User: What surface does this minibinder cover on its target, a lipoprotein from Asticcacaulis, or possibly one domain of it?
Target: MYRKSLTLTALFLCVAACSPKPSPQTESASALSAVAGDRVDCIAPAGPKTTADELKSEYGKDLVFGDVGGPEGTQLMGAILYPDDPKRRIDIVWWDEAKTVVSTVRARGEDSRVTGPLGIHIGTPLAEVETANGKPFLISGFGWDYGGYGDFTGGKLSSEVAGCHISLRFDNVSGDGVVADGIMGEVQVQSDDTRVKAYAPVVTEISVGWPLPQGVKPAAQ
Starting binder: MTREEFEALVKKLIDDTKPDSLPAFQLLMAKAYIAARRNGRSFDELEEVLESFGVDVKVYLRQ

Predicted complex (target, then binder):
Amino acid sequence: MYRKSLTLTALFLCVAACSPKPSPQTESASALSAVAGDRVDCIAPAGPKTTADELKSEYGKDLVFGDVGGPEGTQLMGAILYPDDPKRRIDIVWWDEAKTVVSTVRARGEDSRVTGPLGIHIGTPLAEVETANGKPFLISGFGWDYGGYGDFTGGKLSSEVAGCHISLRFDNVSGDGVVADGIMGEVQVQSDDTRVKAYAPVVTEISVGWPLPQGVKPAAQ
Amino acid sequence: MTREEFEALVKKLIDDTKPDSLPAFQLLMAKAYIAARRNGRSFDELEEVLESFGVDVKVYLRQ
């Protein structure tokens, strides 16, 4: 690593490359949240270290602490942004009791106008998500507690590309989708399966999540 | 599939999914229940196996 004059030449290149551009760590909880409060992605409306106090300071009466829905019909203690506006509502759950480390941010509901990564929104057809992902993906079969979740491993929506875990849930909401054998229940299907296309699923839920950091005690509830 | 083979399959699902967030947990559960159904294992047995590998289902279901 430490060669004579060549190391100095490499050091000059390293110094020029080591001048990090100012990261656009925008304070999304301030001005951009007012305009982009309709987003759920790895940056907005919250990041992994956004505290409840910071959000309450930014949103005031538009942020209400309380239960939000969880897996298998459970309730999770968190906060609801825009609780009285179904077009804007965003659920926020923290890992810890003090609400200093975000676990999950979620938008759902037929009336939601919230957008997710890569221009995906509630109501986006599955085929458009496949295009945005850059490849087909596996989906859990529809119609049960864990149905309709996409696995984006290896695609543009994967956590390695996006920087946080992106979850999209899919289902038919129009009522005119074809229910073929083998796409409902505890099965695995592909996004480009003709039976899945005939079911006509759309995005019904957008979530992002971050891991529990080392040394942080998760809330008991 | 034997119980030991099923345990190895569930361990692989955990390692591949890295269920360290609520959305990642939901994806793991989708894959794990599918695997249990495909291999004739009860969901109670699956939950025992998940907990034996340190996936605390109750943390996610009570938060």

Model: It covers several strands and their neighboring loops. Binder helix 2 runs from the target's T104 and H165, past Y146, Y149 and D151, to W144 and E186. The loop before it lies against target G209, W210 and P211, while helix 4 reaches target P71 and W95. All structures and binding changes here are computed predictions, not experimental observations.

User: What happens with D to I at position 20 and F to Y at position 43?

Model: This mutant is expected to enhance affinity and becomes the running best. In the binder's loop, D20 rests on target P211, whereas I20 only grazes it, W95 and L212. In helix 3, Y43 turns a simple contact with target E186 into a hydrogen bond. That bond may help, as may removing a charge beside nonpolar residues, but the two cannot be separated.

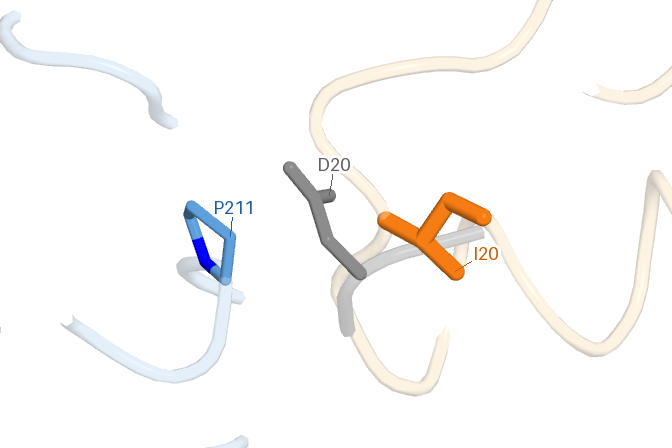
D to I at position 20 near target P211, with the old side chain gray, the new one orange and target residues blue. In every panel, a dashed line is a polar contact in that particular model; the discussion ignores those that don't recur across predictions.

User: With those carried forward, what about P to A at position 19 and Q to V at position 26?

Model: Affinity is expected to fall sharply, and the binder cannot be placed reliably. In the running best, P19 touches target P211, and Q26 lies against target Y146 and Y149, hydrogen bonding to the latter. Valine cannot make that bond, and alanine may loosen the loop.

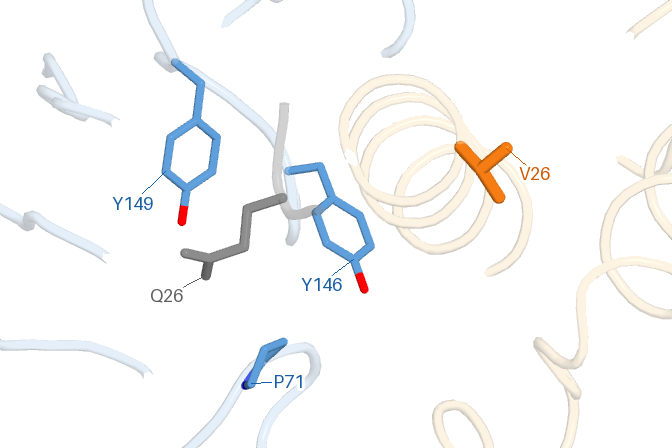
Q to V at position 26, overlaid on the earlier pose, with target P71, Y146 and Y149.

User: And S to D at position 21 with K to Y at position 58?

Model: A large reduction in affinity is expected, with no dependable docking. Binder S21 nestles against target G209 and W210, where a charge may be hard to accommodate. K58, in helix 4, has a backbone hydrogen bond to target Q221, but its fate is unknown.

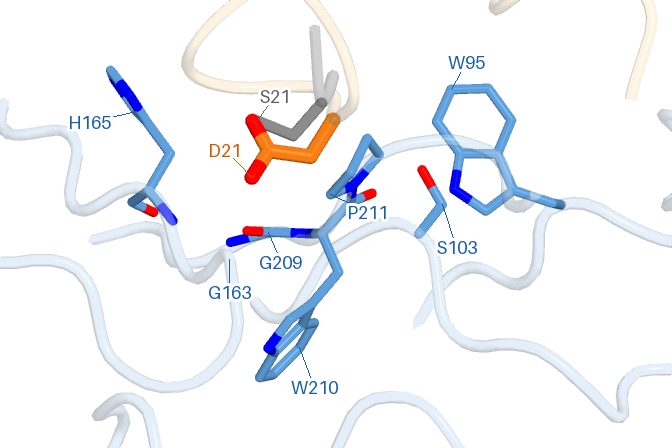
S to D at position 21, overlaid on the earlier pose, with target residues including G209 and W210.

User: How does A to V at position 24 fare with Q to H at position 63?

Model: The pair is expected to reduce affinity greatly. Binder V24 still touches target H165, while the terminal residue trades contact with target T74 for a backbone hydrogen bond to Q221. Binder I34 also leaves target S140. Branched valine might nudge helix 2, though the contacts hardly explain so large a drop.

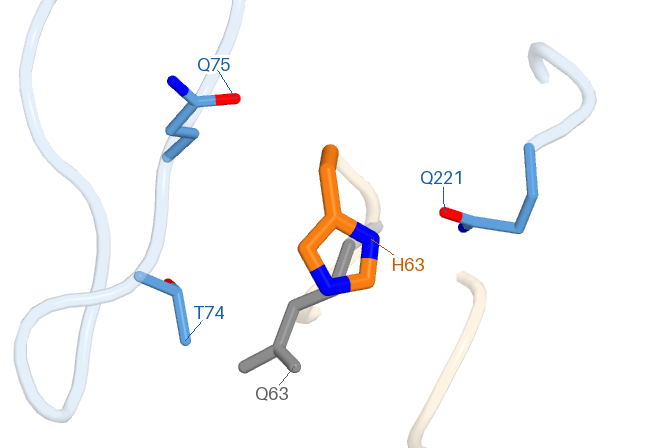
Q to H at position 63, with target T74, Q75 and Q221.

User: What about Q to L at position 26 and Y to M at position 60?

Model: These are expected to reduce affinity. Binder L26 keeps target Y146 and Y149 and adds P71, but gives up the hydrogen bond to Y149. M60 meets target W95 as the tyrosine does, though without a ring. Losing either the polar bond or the aromatic surface could be responsible.

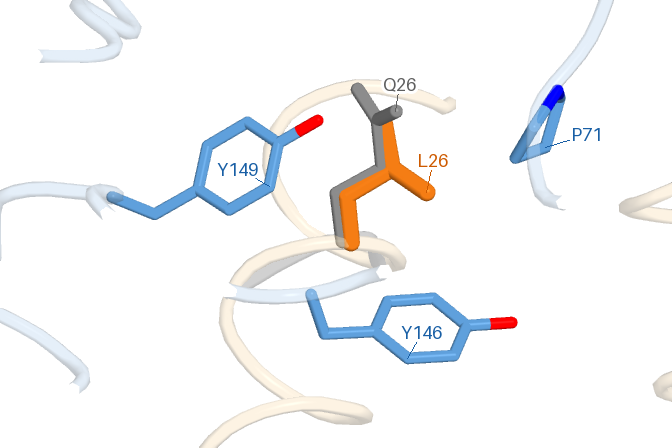
Q to L at position 26, with target P71, Y146 and Y149.

User: Suppose we take P to K at position 23 and A to E at position 24?

Model: Expect much lower affinity; the predicted placement becomes unreliable. Early in helix 2, P23 fits against target T104, S207, V208 and G209, and A24 against H165. Long, charged side chains probably suit this close approach to the strands poorly.

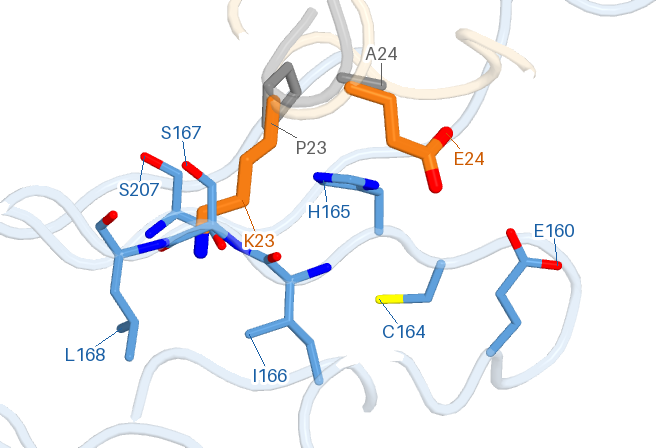
P to K at position 23 and A to E at position 24, overlaid on the earlier pose, with target residues including H165 and S207.

User: What of S to T at position 21 and L to Q at position 61?

Model: That combination is expected to reduce affinity substantially. Binder T21 adds target H165 and P211 to the serine's contacts, and Q61 abandons target P71 to hydrogen bond with Y146. Binder P23 and L27 find new neighbors, while I34 loses target S140. This suggests a shifted helix 2, so extra contacts need not mean a better fit.

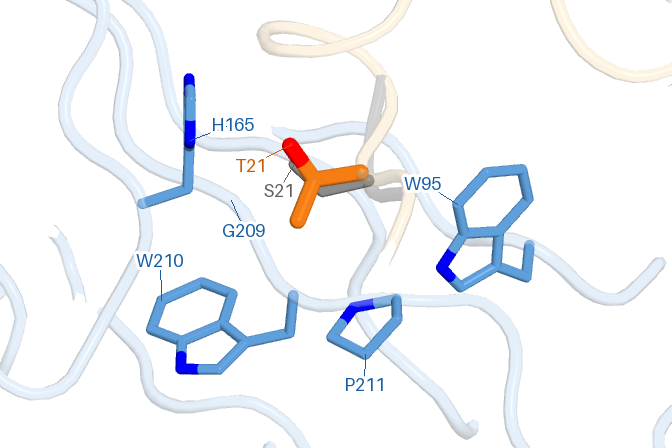
S to T at position 21, with target W95, H165, G209, W210 and P211.

User: And P to D at position 23 with L to V at position 61?

Model: A steep drop in affinity is expected. Binder D23 touches target S167 in place of the proline's broad seat on the strands. The shorter V61 meets target T74 instead of P71, and binder R62 loses its hydrogen bond to the backbone of target W94. Both substitutions plausibly sacrifice nonpolar fit.

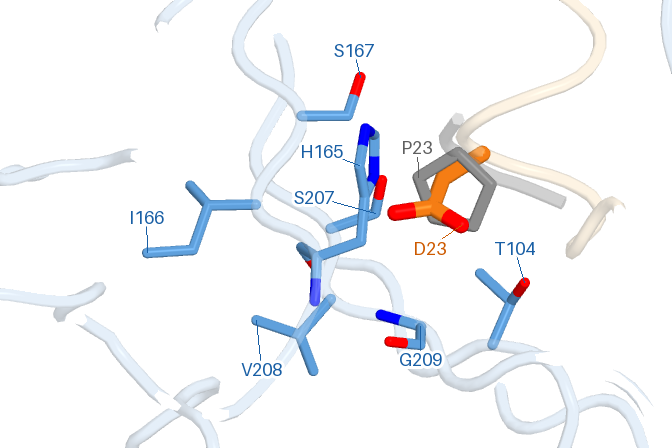
P to D at position 23, with target residues including T104, S167, S207 and G209.

User: How about Q to E at position 26 and V to L at position 59?

Model: Together they are expected to enhance affinity, making this mutant the running best. Binder E26 stays against target Y146 and Y149, adds P71, and replaces the hydrogen bond to Y149 with a salt bridge to R106, despite the like charge of target E205 nearby. The longer L59 keeps target P218 and reaches W95. Binder L22 also gains target P71, and L61 a backbone hydrogen bond to T74. Charge pairing and fuller hydrophobic contact may both contribute.

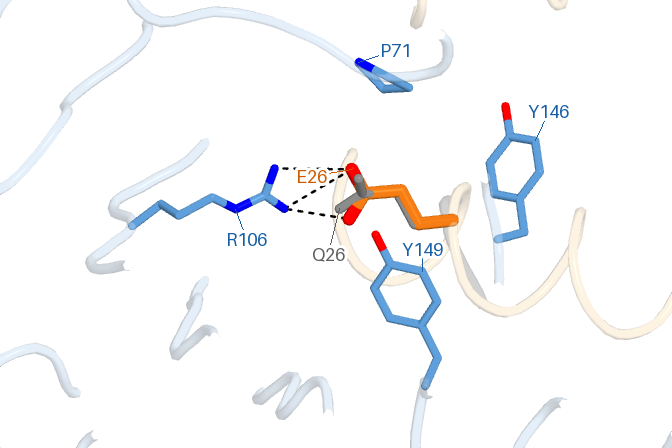
Q to E at position 26, with target P71, R106, Y146 and Y149.

User: Building on that, what do L to I at position 27 and R to H at position 37 do?

Model: Affinity is expected to stay about level, so the running best stands. Binder I27 leaves target D151 and just brushes Y149, G150 and I166. H37 touches target E186 without the arginine's salt bridge, while binder S21 gains a hydrogen bond to target H165. Either the lost contacts matter little or the gains offset them.

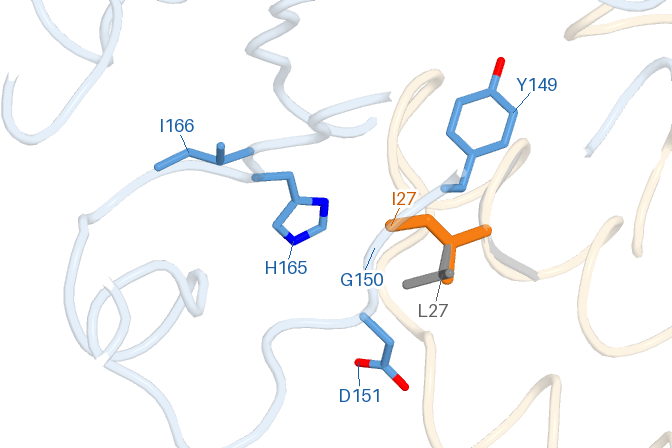
L to I at position 27, with target residues including Y149, G150 and D151.

User: What about M to F at position 29 and Y to I at position 60?

Model: This mutant is expected to reduce affinity severely. Binder F29 contacts target Y146 as the methionine does, but I60 leaves target W95 and only skims P71. Binder L59 loses target W95 and P218, and E26 loses P71. Helix 4 may need the tyrosine to stay seated, although the bulkier F29 could also interfere.

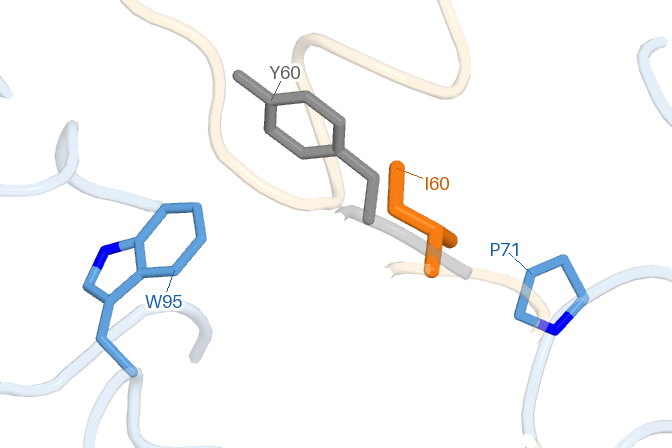
Y to I at position 60, with target P71 and W95.

User: And A to L at position 24 with K to Y at position 31?

Model: Far weaker affinity is expected, and no trustworthy arrangement emerges. Tyrosine cannot replace the salt bridge from binder K31 to target D151. Leucine may crowd target H165, which would fit the results for valine and glutamate at position 24, though each comes with another substitution.

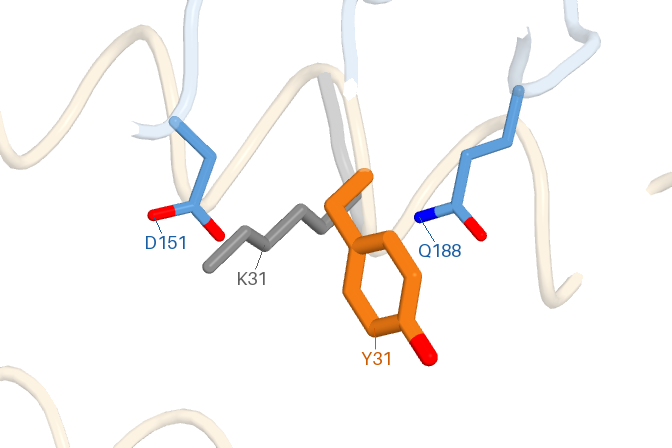
K to Y at position 31, overlaid on the earlier pose, with target D151 and Q188.

User: What comes of L to K at position 27 and R to I at position 38?

Model: They are expected to reduce affinity. Binder K27 adds a salt bridge to target D151, and I38 loses the arginine's faint contact with target Q188. Binder S21 gains a hydrogen bond to target H165, but P23 slips off T104 and S207, and L61 loses its bond to T74. With binder K31 already serving D151 in the running best, another positive charge may not repay those losses.

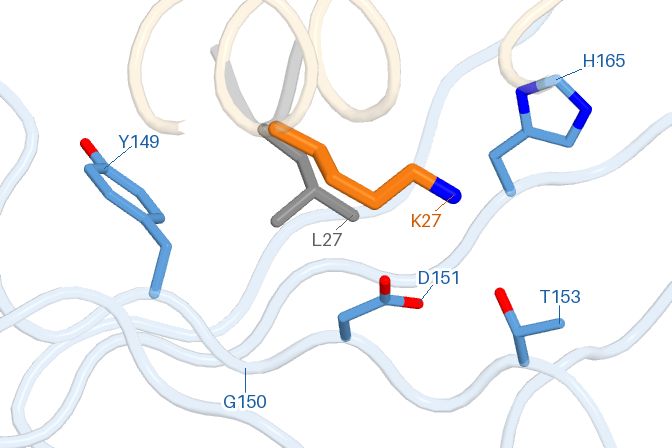
L to K at position 27, with target residues including D151 and H165.

User: How does E to A at position 26 do with L to V at position 59?

Model: The expected loss of affinity is large. Binder A26 retains only target Y149, giving up P71, Y146 and the R106 salt bridge, while V59 no longer reaches target W95. Binder L22 and I34 shed contacts too. Shortening both side chains probably leaves the interface underfilled.

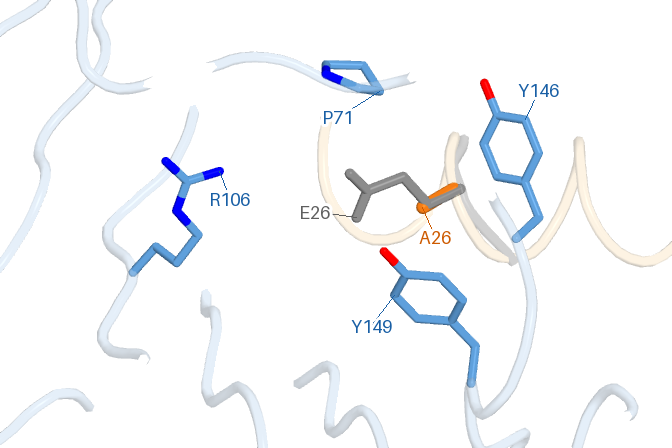
E to A at position 26, with target P71, R106, Y146 and Y149.

User: What about S to W at position 21 and A to M at position 30?

Model: These are expected to reduce affinity drastically, leaving the binder's position uncertain. Small binder residues sit close to the target here, S21 against G209 and W210, and A30 against Y146. Either larger replacement may lack room.

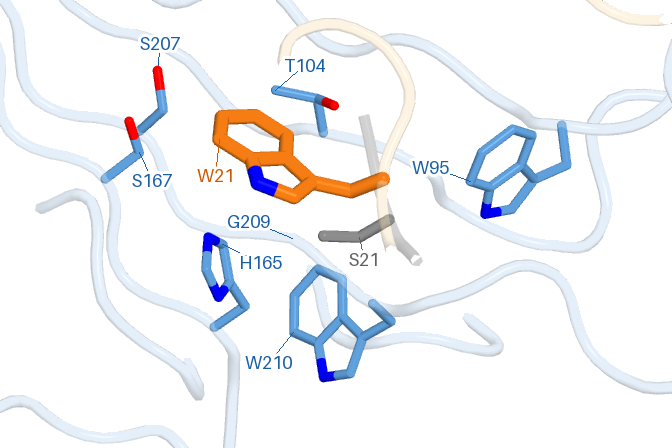
S to W at position 21, overlaid on the earlier pose, with target residues including H165, G209 and W210.

User: And A to L at position 30 with D to N at position 56?

Model: Affinity is expected to decline heavily, again without a reliable placement. Binder D56 is a loop residue with no persistent target contact, so leucine crowding target Y146 is the likelier cause, though an effect on the binder's fold remains possible.

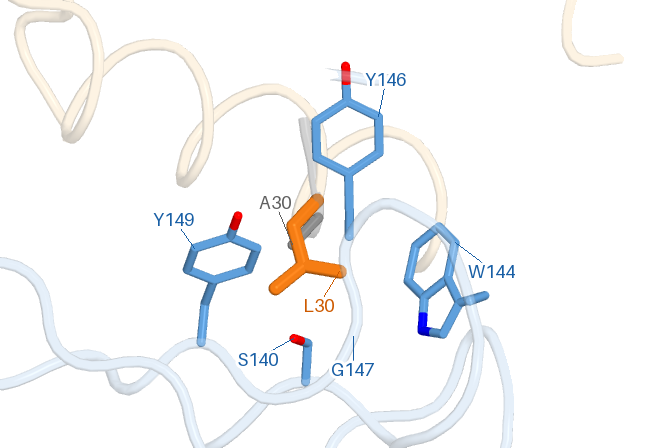
A to L at position 30, overlaid on the earlier pose, with target residues including W144 and Y146.

User: Which design is best overall?

Model: It combines D to I at position 20, Q to E at position 26, F to Y at position 43 and V to L at position 59. Its interface is predicted with confidence, and it is expected to enhance affinity greatly over the start.
Final binder: MTREEFEALVKKLIDDTKPISLPAFELLMAKAYIAARRNGRSYDELEEVLESFGVDVKLYLRQ

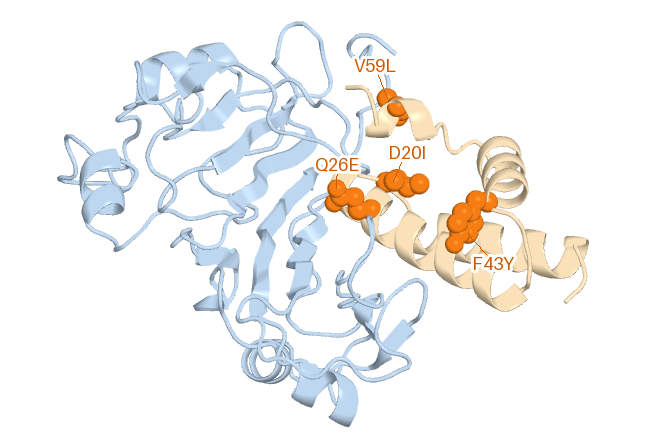
The final complex, with the target pale blue, the binder pale orange and side chains that differ from the start as orange spheres.

User: So what does this target want from a binder?

Model: The predictions favor compact residues where the binder approaches closely: S21 at target G209 and W210, P23 on the strands, A24 at H165 and A30 at Y146. They favor an acid at position 26 facing target R106, lysine at 31 facing D151, and a hydrogen bond donor at 43 facing E186. In helix 4, they favor leucine at 59 and tyrosine at 60 against target W95, and leucine at 61 against P71. Binder Y33 and I34 cover target W144 but are never varied.

Since substitutions come in pairs, each preference is an inference. The predictions argue against bulk or charge at 21, 23 and 24, bulk at 30, purely nonpolar side chains at 26, and new contacts that unseat existing ones.